Side-chain substitutions in a minibinder modelled against a bacterial ferredoxin

The starting design is a helical minibinder of 80 residues that rests its first two helices, and the loop between them, against a ferredoxin from Pseudomonadota. All structures described here are computed, and each effect on binding comes from a calculated assessment of the interface rather than from a measurement.

Target sequence: MITINVTTRDGDRQQIDGQEGSALMEMLRDAGLGVDGTCGGMCSCGSCHVYIASETTLPKPSEDEADMLEGMGSIVEVRPSSRLSCQIILKPELDGLEVEIAPQF

Starting design: SKLFKIVIILKNLALQKSKRVFEDSRDWAFEQMREAKEQGQSKEDLEEALRMMEEVKEEALDMHKKSAEKVIEFLKELIN

In silico complex, binder last:
């Protein structure tokens, strides 16, 4: 069981639990935190955009994820900490990850 | 509106080299556009999105033009 610390779009903080091997997007969606699109393919789902607020090292975004983030940049704030939560697969080293849910577009 | 933001994203992606990202975003856009119509998006807004998509297709890299045309055809069906 992996615990994720989430800051919602309203600024509220809460903890959610997820299973190793699940995508972060699925945890956020199932918790009802405003992530409600299905990422049907890699990087097609801008609604799963998050900012990673912790110093935990994540794998670098793939070229496809980076392209999608760049494509969104005219509509929403894209930061160096921006990731698509559908591309983050939970594993034990991510326990305690701090995530801020990005604004809806 | 979300409809116009979707088209703006497709415009930006149509200038990038990843075929997979554009095709996945096209499929996602189909779902979002259908939902927008079901939730009462005006015909005028759908027609504006269509005009915007014609420009997207015109400006798109050649490798994306067929997919952009599919979005145009989908919007025409929604309007009718």
């Amino acid at each position: 069981m992996i615990t994720i610390n989430v800051t919602t779009r309203d600024g509220d903080r809460q903890q959610i639990d997820g299973q190793e091997g699940s995508a972060l997007m699925e945890m956020l969606r199932d918790a009802g935190l405003g992530v409600d699109g299905t990422c049907g393919g890699m990087c097609s789902c801008g609604s799963c955009h998050v900012y990673i607020a912790s110093e935990t090292t994540l794998p670098k975004p793939s070229e496809d994820e980076a392209d999608m983030l760049e494509g969104m940049g005219s509509i929403v704030e894209v930061r160096p900490s921006s990731r698509l939560s559908c591309q983050i697969i939970l594993k034990p080293e991510l326990d305690g990850l701090e995530v801020e849910i990005a604004p809806q577009f | 509106s979300k409809l116009f933001k979707i088209v703006i994203i497709l415009k930006n992606l149509a200038l990038q080299k990843s075929k997979r990202v554009f095709e996945d975003s096209r499929d996602w856009a189909f779902e979002q556009m259908r939902e927008a119509k079901e939730q009462g998006q005006s015909k005028e807004d759908l027609e504006e999105a269509l005009r915007m998509m014609e420009e997207v297709k015109e400006e798109a890299l050649d490798m994306h033009k067929k997919s952009a045309e599919k979005v145009i055809e989908f919007l025409k069906e929604l309007i009718n």

On the binder's first helix, Lys5 and Ile9 lie against the target's Ile75 and Phe105, Ile8 also meets Ile75, and Leu13 rests on target Met68. Binder Asn12 hydrogen bonds to the target's Ser74 and to the backbone of its Gly71. In the binder's loop, Gln16 hydrogen bonds to the backbone of target Asp67, and Ser18 to target Asp64. The second helix places Val21 against that same aspartate and Trp28 against the target's Phe105.

1. Q16N is predicted to be tolerated, scoring about level with the starting design. The shorter asparagine still lies against target Asp67 but no longer hydrogen bonds to its backbone, which suggests that this bond from the binder's loop contributes little. The starting design is retained.

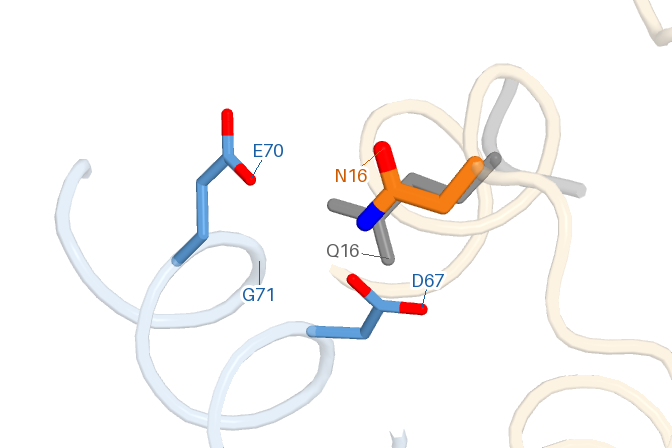
Q16N is shown with the old side chain in gray, the new one in orange, and target Asp67, Glu70 and Gly71 in blue. In every panel, a dashed line is a polar contact in that particular model; the description keeps to bonds found in a majority of the models.

2. With K5H, predicted binding is essentially unchanged. Lysine at this first-helix position reaches the target's Ile75 and Phe105, whereas histidine meets only Ile75. The contact with Phe105 appears dispensable from here, but the ring brings no advantage and Lys5 stays.

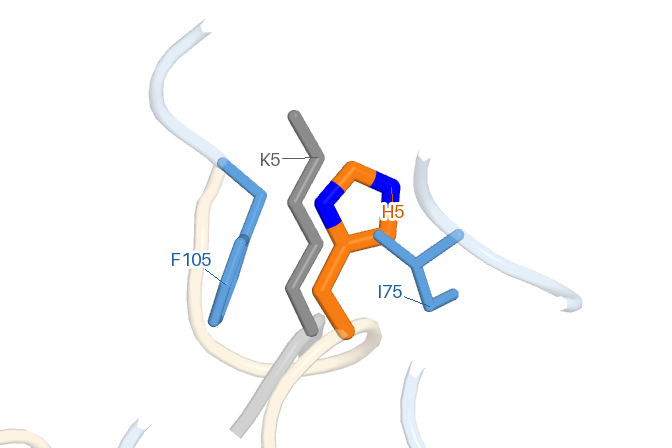
K5H is shown beside target Ile75 and Phe105.

3. L13F is predicted to weaken binding relative to the starting design. Leucine sits against target Met68, but the mutant cannot be placed reliably on the target, so its contacts are uncertain. A rigid aromatic ring may be too bulky for this part of the first helix, and the substitution is dropped.

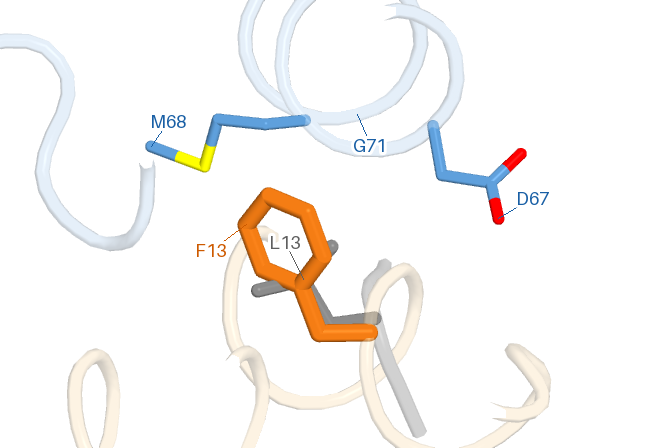
L13F is drawn with the target's Asp67, Met68 and Gly71.

4. K5T is predicted to be harmless, though no improvement. Threonine preserves the lysine's contacts with target Ile75 and Phe105. Elsewhere, binder Gln16 loses its hydrogen bond to the backbone of target Asp67, and binder Trp28 parts from Phe105, at no evident net cost. Position 5 seems to need neither length nor positive charge, and the starting design stands.

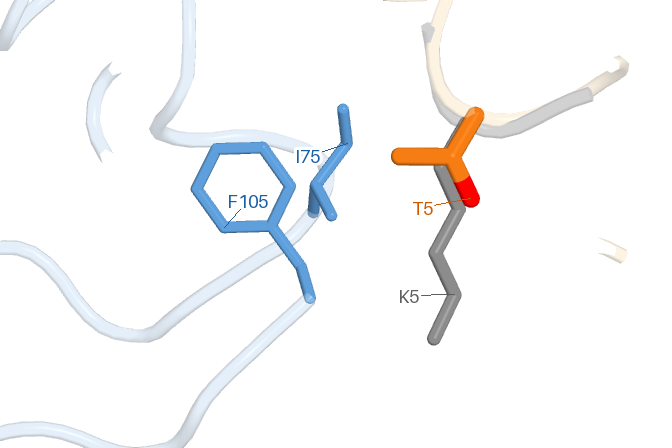
K5T appears next to Ile75 and Phe105 of the target.

5. I9E scores far below the starting design and is discarded. Isoleucine extends from the first helix to the nonpolar side chains of target Ile75 and Phe105, while the glutamate mutant has no dependable modelled arrangement. A likely reason is the cost of drawing a carboxylate out of water onto a hydrophobic surface that offers no compensating charge.

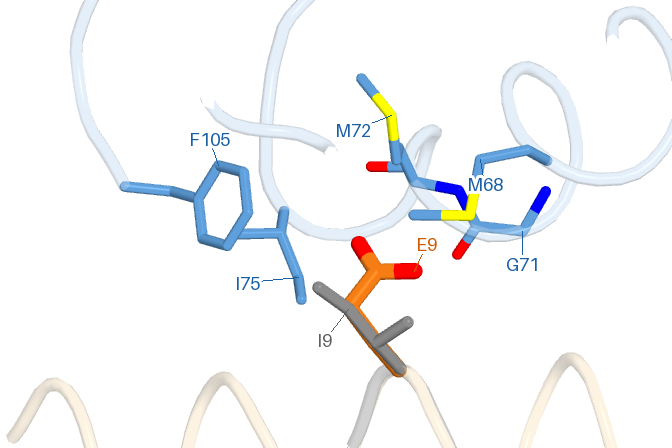
The I9E mutant is laid onto the earlier design's pose, with target Met68, Gly71, Met72, Ile75 and Phe105.

6. I9W is predicted to be damaging, although less so than glutamate. The placement of the binder is again uncertain, leaving no contacts to compare with those of isoleucine on target Ile75 and Phe105. Since tryptophan is largely nonpolar, the result suggests that size and shape matter here as well as hydrophobicity. It is not adopted.

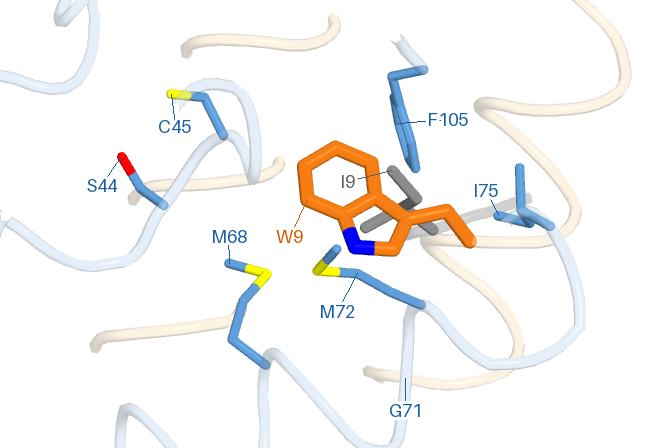
I9W is shown among target Ser44, Cys45, Met68, Gly71, Met72, Ile75 and Phe105.

7. R20H leaves predicted binding about the same. In the starting design, this second-helix arginine only grazes target Asp64, and histidine makes no persistent contact with the target. There is apparently little to lose in this setting, and Arg20 is kept.

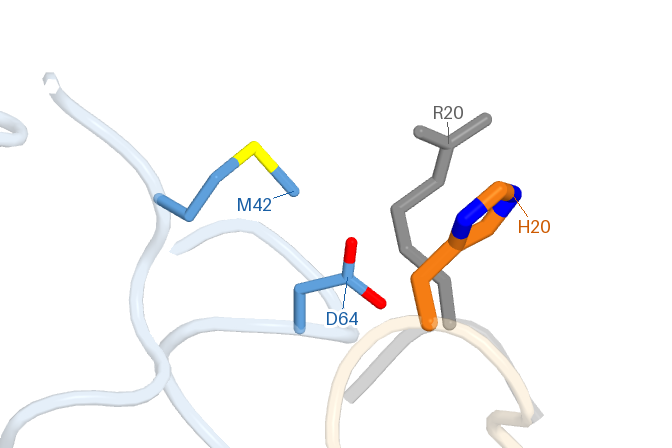
R20H is drawn alongside target Met42 and Asp64.

8. Q16K is predicted to strengthen binding, and the mutant becomes the best design so far. Lysine gives up the hydrogen bond to the backbone of target Asp67 but still lies along that residue, and it forms a salt bridge with target Glu70. Binder Val21 also gains a contact with target Met68. A long, positively charged side chain plausibly suits this acidic stretch better than the neutral glutamine or asparagine.

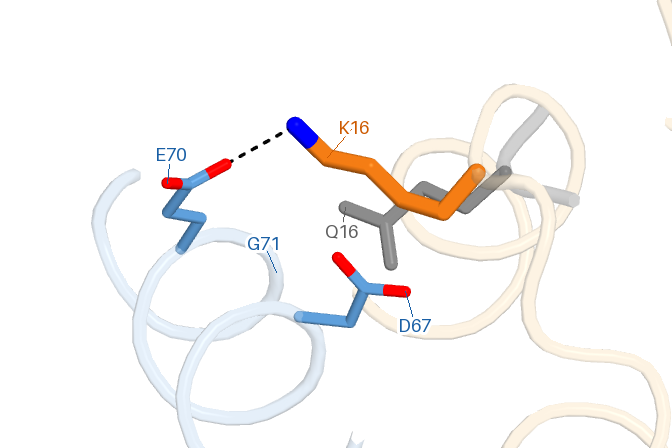
Q16K is shown with Asp67, Glu70 and Gly71 of the target.

9. D24L, added to the Q16K design, is predicted to be tolerated without benefit. Aspartate on the second helix only brushes target Met42 and Ser44. Leucine settles against Met42, and binder Lys16 comes into closer contact with target Glu70. The extra packing does not translate into a computed gain, so leucine is not carried forward.

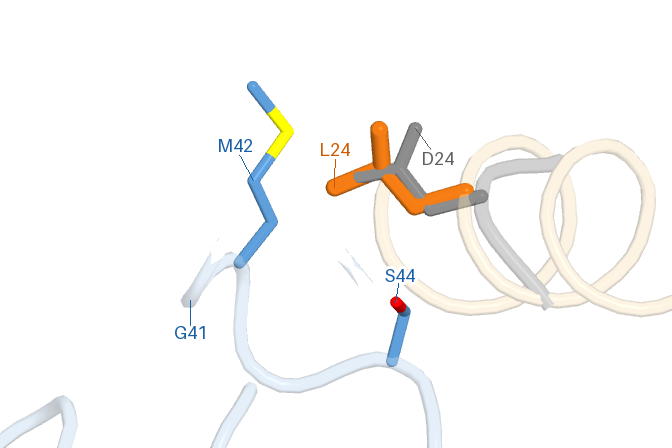
D24L appears with target Gly41, Met42 and Ser44.

10. D24G scores above the Q16K design, making Q16K + D24G the best design so far. Of the aspartate's marginal contacts with target Met42 and Ser44, glycine retains only the one with Ser44, so the contacts do not explain the gain. Loss of the negative charge seems insufficient, because leucine also removes it. Having no side chain may let the helix sit more comfortably beside the target's loop.

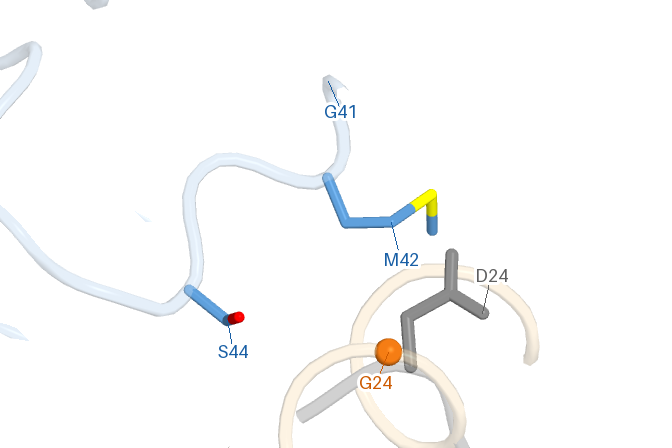
D24G is shown near the target's Gly41, Met42 and Ser44.

11. Predicted binding is unchanged by S25Q. Serine on the second helix lies at the edge of contact with target Ser44 and Met68, and the longer glutamine rests against both. Any benefit may be offset by the cost of confining a flexible polar side chain. Ser25 remains in place.

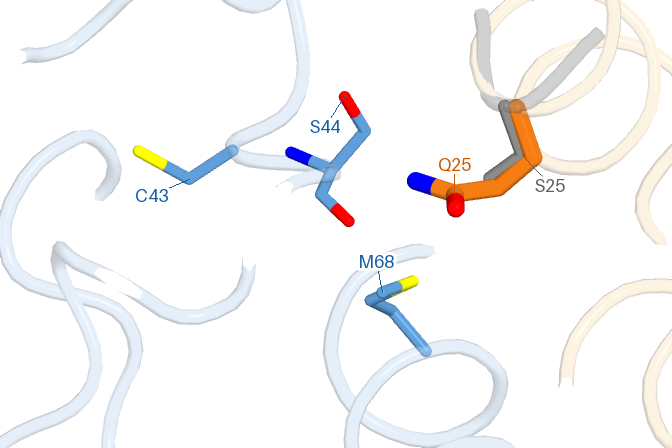
S25Q is drawn with target Cys43, Ser44 and Met68.

12. I9L is predicted to be advantageous and joins Q16K + D24G in the best design so far. Leucine keeps the isoleucine's contacts with target Ile75 and Phe105 and also reaches Met68, Gly71 and Met72. The two side chains are isomers, so shape is the probable cause. Branching farther from the backbone seems to fit this hydrophobic patch, without the charge of glutamate or the bulk of tryptophan.

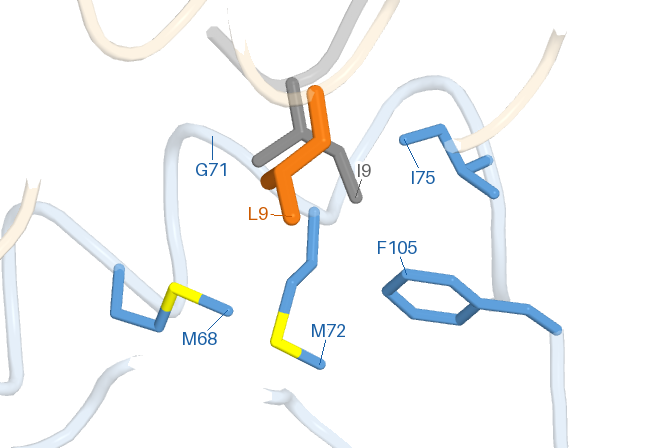
I9L is shown among the target's Met68, Gly71, Met72, Ile75 and Phe105.

13. K16D reduces predicted binding relative to the best design so far. Aspartate has no lasting contact with the target, giving up both the packing against Asp67 and the salt bridge to Glu70. The binder's neighboring Lys17 takes over these interactions, but its Leu13 leaves target Met68, and its Ser18 loses both hydrogen bond and packing with target Asp64. Repulsion from the acidic surface may shift the loop at the expense of nearby contacts. Lys16 is retained.

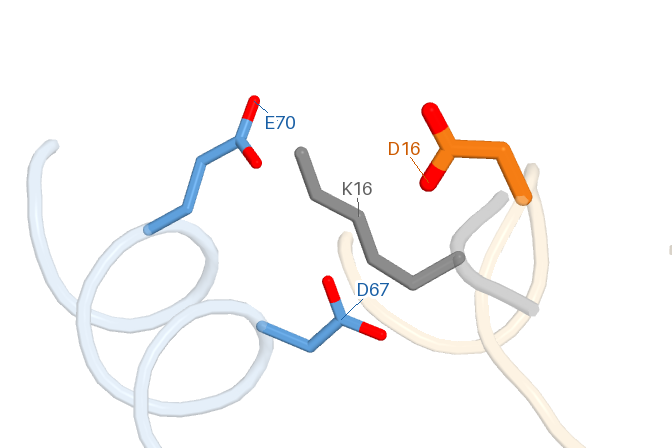
K16D appears beside target Asp67 and Glu70.

14. K76E is predicted to be harmless. The position lies on the binder's fourth helix, where neither lysine nor glutamate engages the target consistently. A charge reversal apparently matters little away from the interface, and this one is not carried forward.

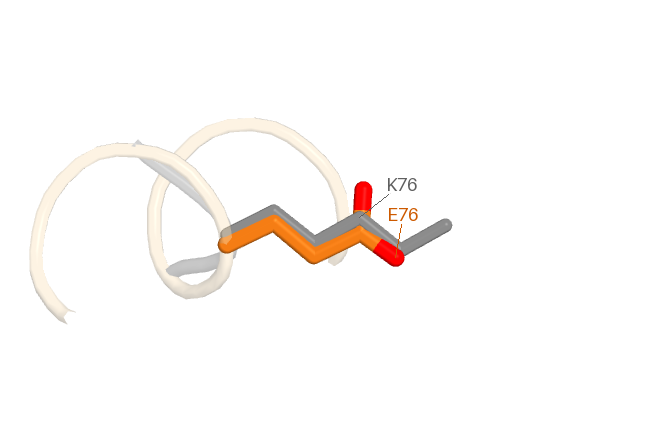
K76E is shown alone, with no target residue close enough to be drawn.

15. L13F, now made in the I9L + Q16K + D24G design, is predicted to be strongly harmful. Phenylalanine keeps the leucine's contact with target Met68 and extends to Gly71, but binder Leu9 loses those same target residues, and binder Ser18 no longer packs against target Asp64. The ring appears to compete with Leu9, one helical turn away, for the same surface. Excess bulk would also fit its earlier result alongside Ile9, and Leu13 stays.

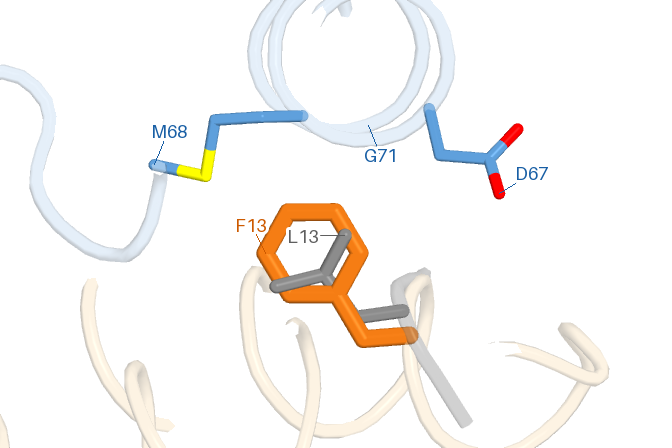
L13F is shown next to target Asp67, Met68 and Gly71.

16. L9M scores below the best design so far and is set aside. Methionine holds on to target Met68, Ile75 and Phe105 but loses Gly71 and Met72. Binder Leu13 picks up Gly71 and binder Lys16 lies closer against target Glu70, while binder Ser18 loses its packing with target Asp64. A flexible, unbranched chain probably fills the patch less snugly than leucine does.

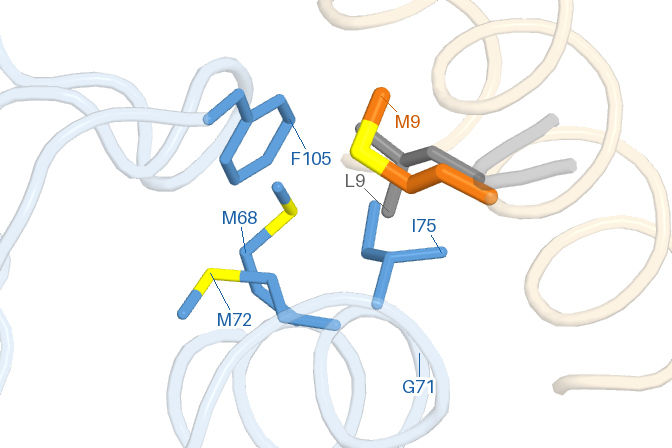
L9M is drawn with target Met68, Gly71, Met72, Ile75 and Phe105.

The best design of the series is I9L + Q16K + D24G, which scores far above the starting design and has a confidently predicted interface.

Final design: SKLFKIVILLKNLALKKSKRVFEGSRDWAFEQMREAKEQGQSKEDLEEALRMMEEVKEEALDMHKKSAEKVIEFLKELIN

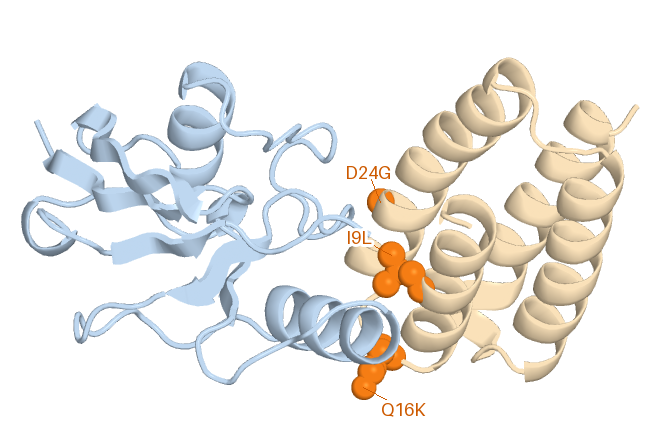
The whole final complex is shown with the target in pale blue, the binder in pale orange, and the side chains that differ from the start as orange spheres.

Against this ferredoxin, the predictions favor a closely fitted aliphatic center on the binder's first helix. Position 9 does best with leucine, which spans the target's Met68, Gly71, Met72, Ile75 and Phe105, and position 13 prefers leucine to phenylalanine against Met68. Around them, binder Lys5 and Ile8 cover target Ile75, binder Trp28 meets target Cys45 and Phe105, and binder Asn12 hydrogen bonds to target Gly71 and Ser74. Position 5 also accepts histidine or threonine, whereas positions 8, 12 and 28 are not varied, so their preferences remain open.

Along the target's acidic edge, the predictions favor positive charge and hydrogen bonding. Binder Lys16 pairs with target Glu70, and in the final model binder Ser18 hydrogen bonds to target Asp64 and, through its backbone, to Asp67. Binder Arg20 there forms a salt bridge with Asp64, although histidine is tolerated in the starting design. Beside the target loop containing Met42 and Ser44, glycine is the preferred residue of those tried at position 24, and serine suffices at 25, with longer side chains adding contact but no predicted benefit. The substitutions to avoid are acidic residues at positions 9 and 16, large aromatic rings at 9 and 13, and methionine in place of Leu9.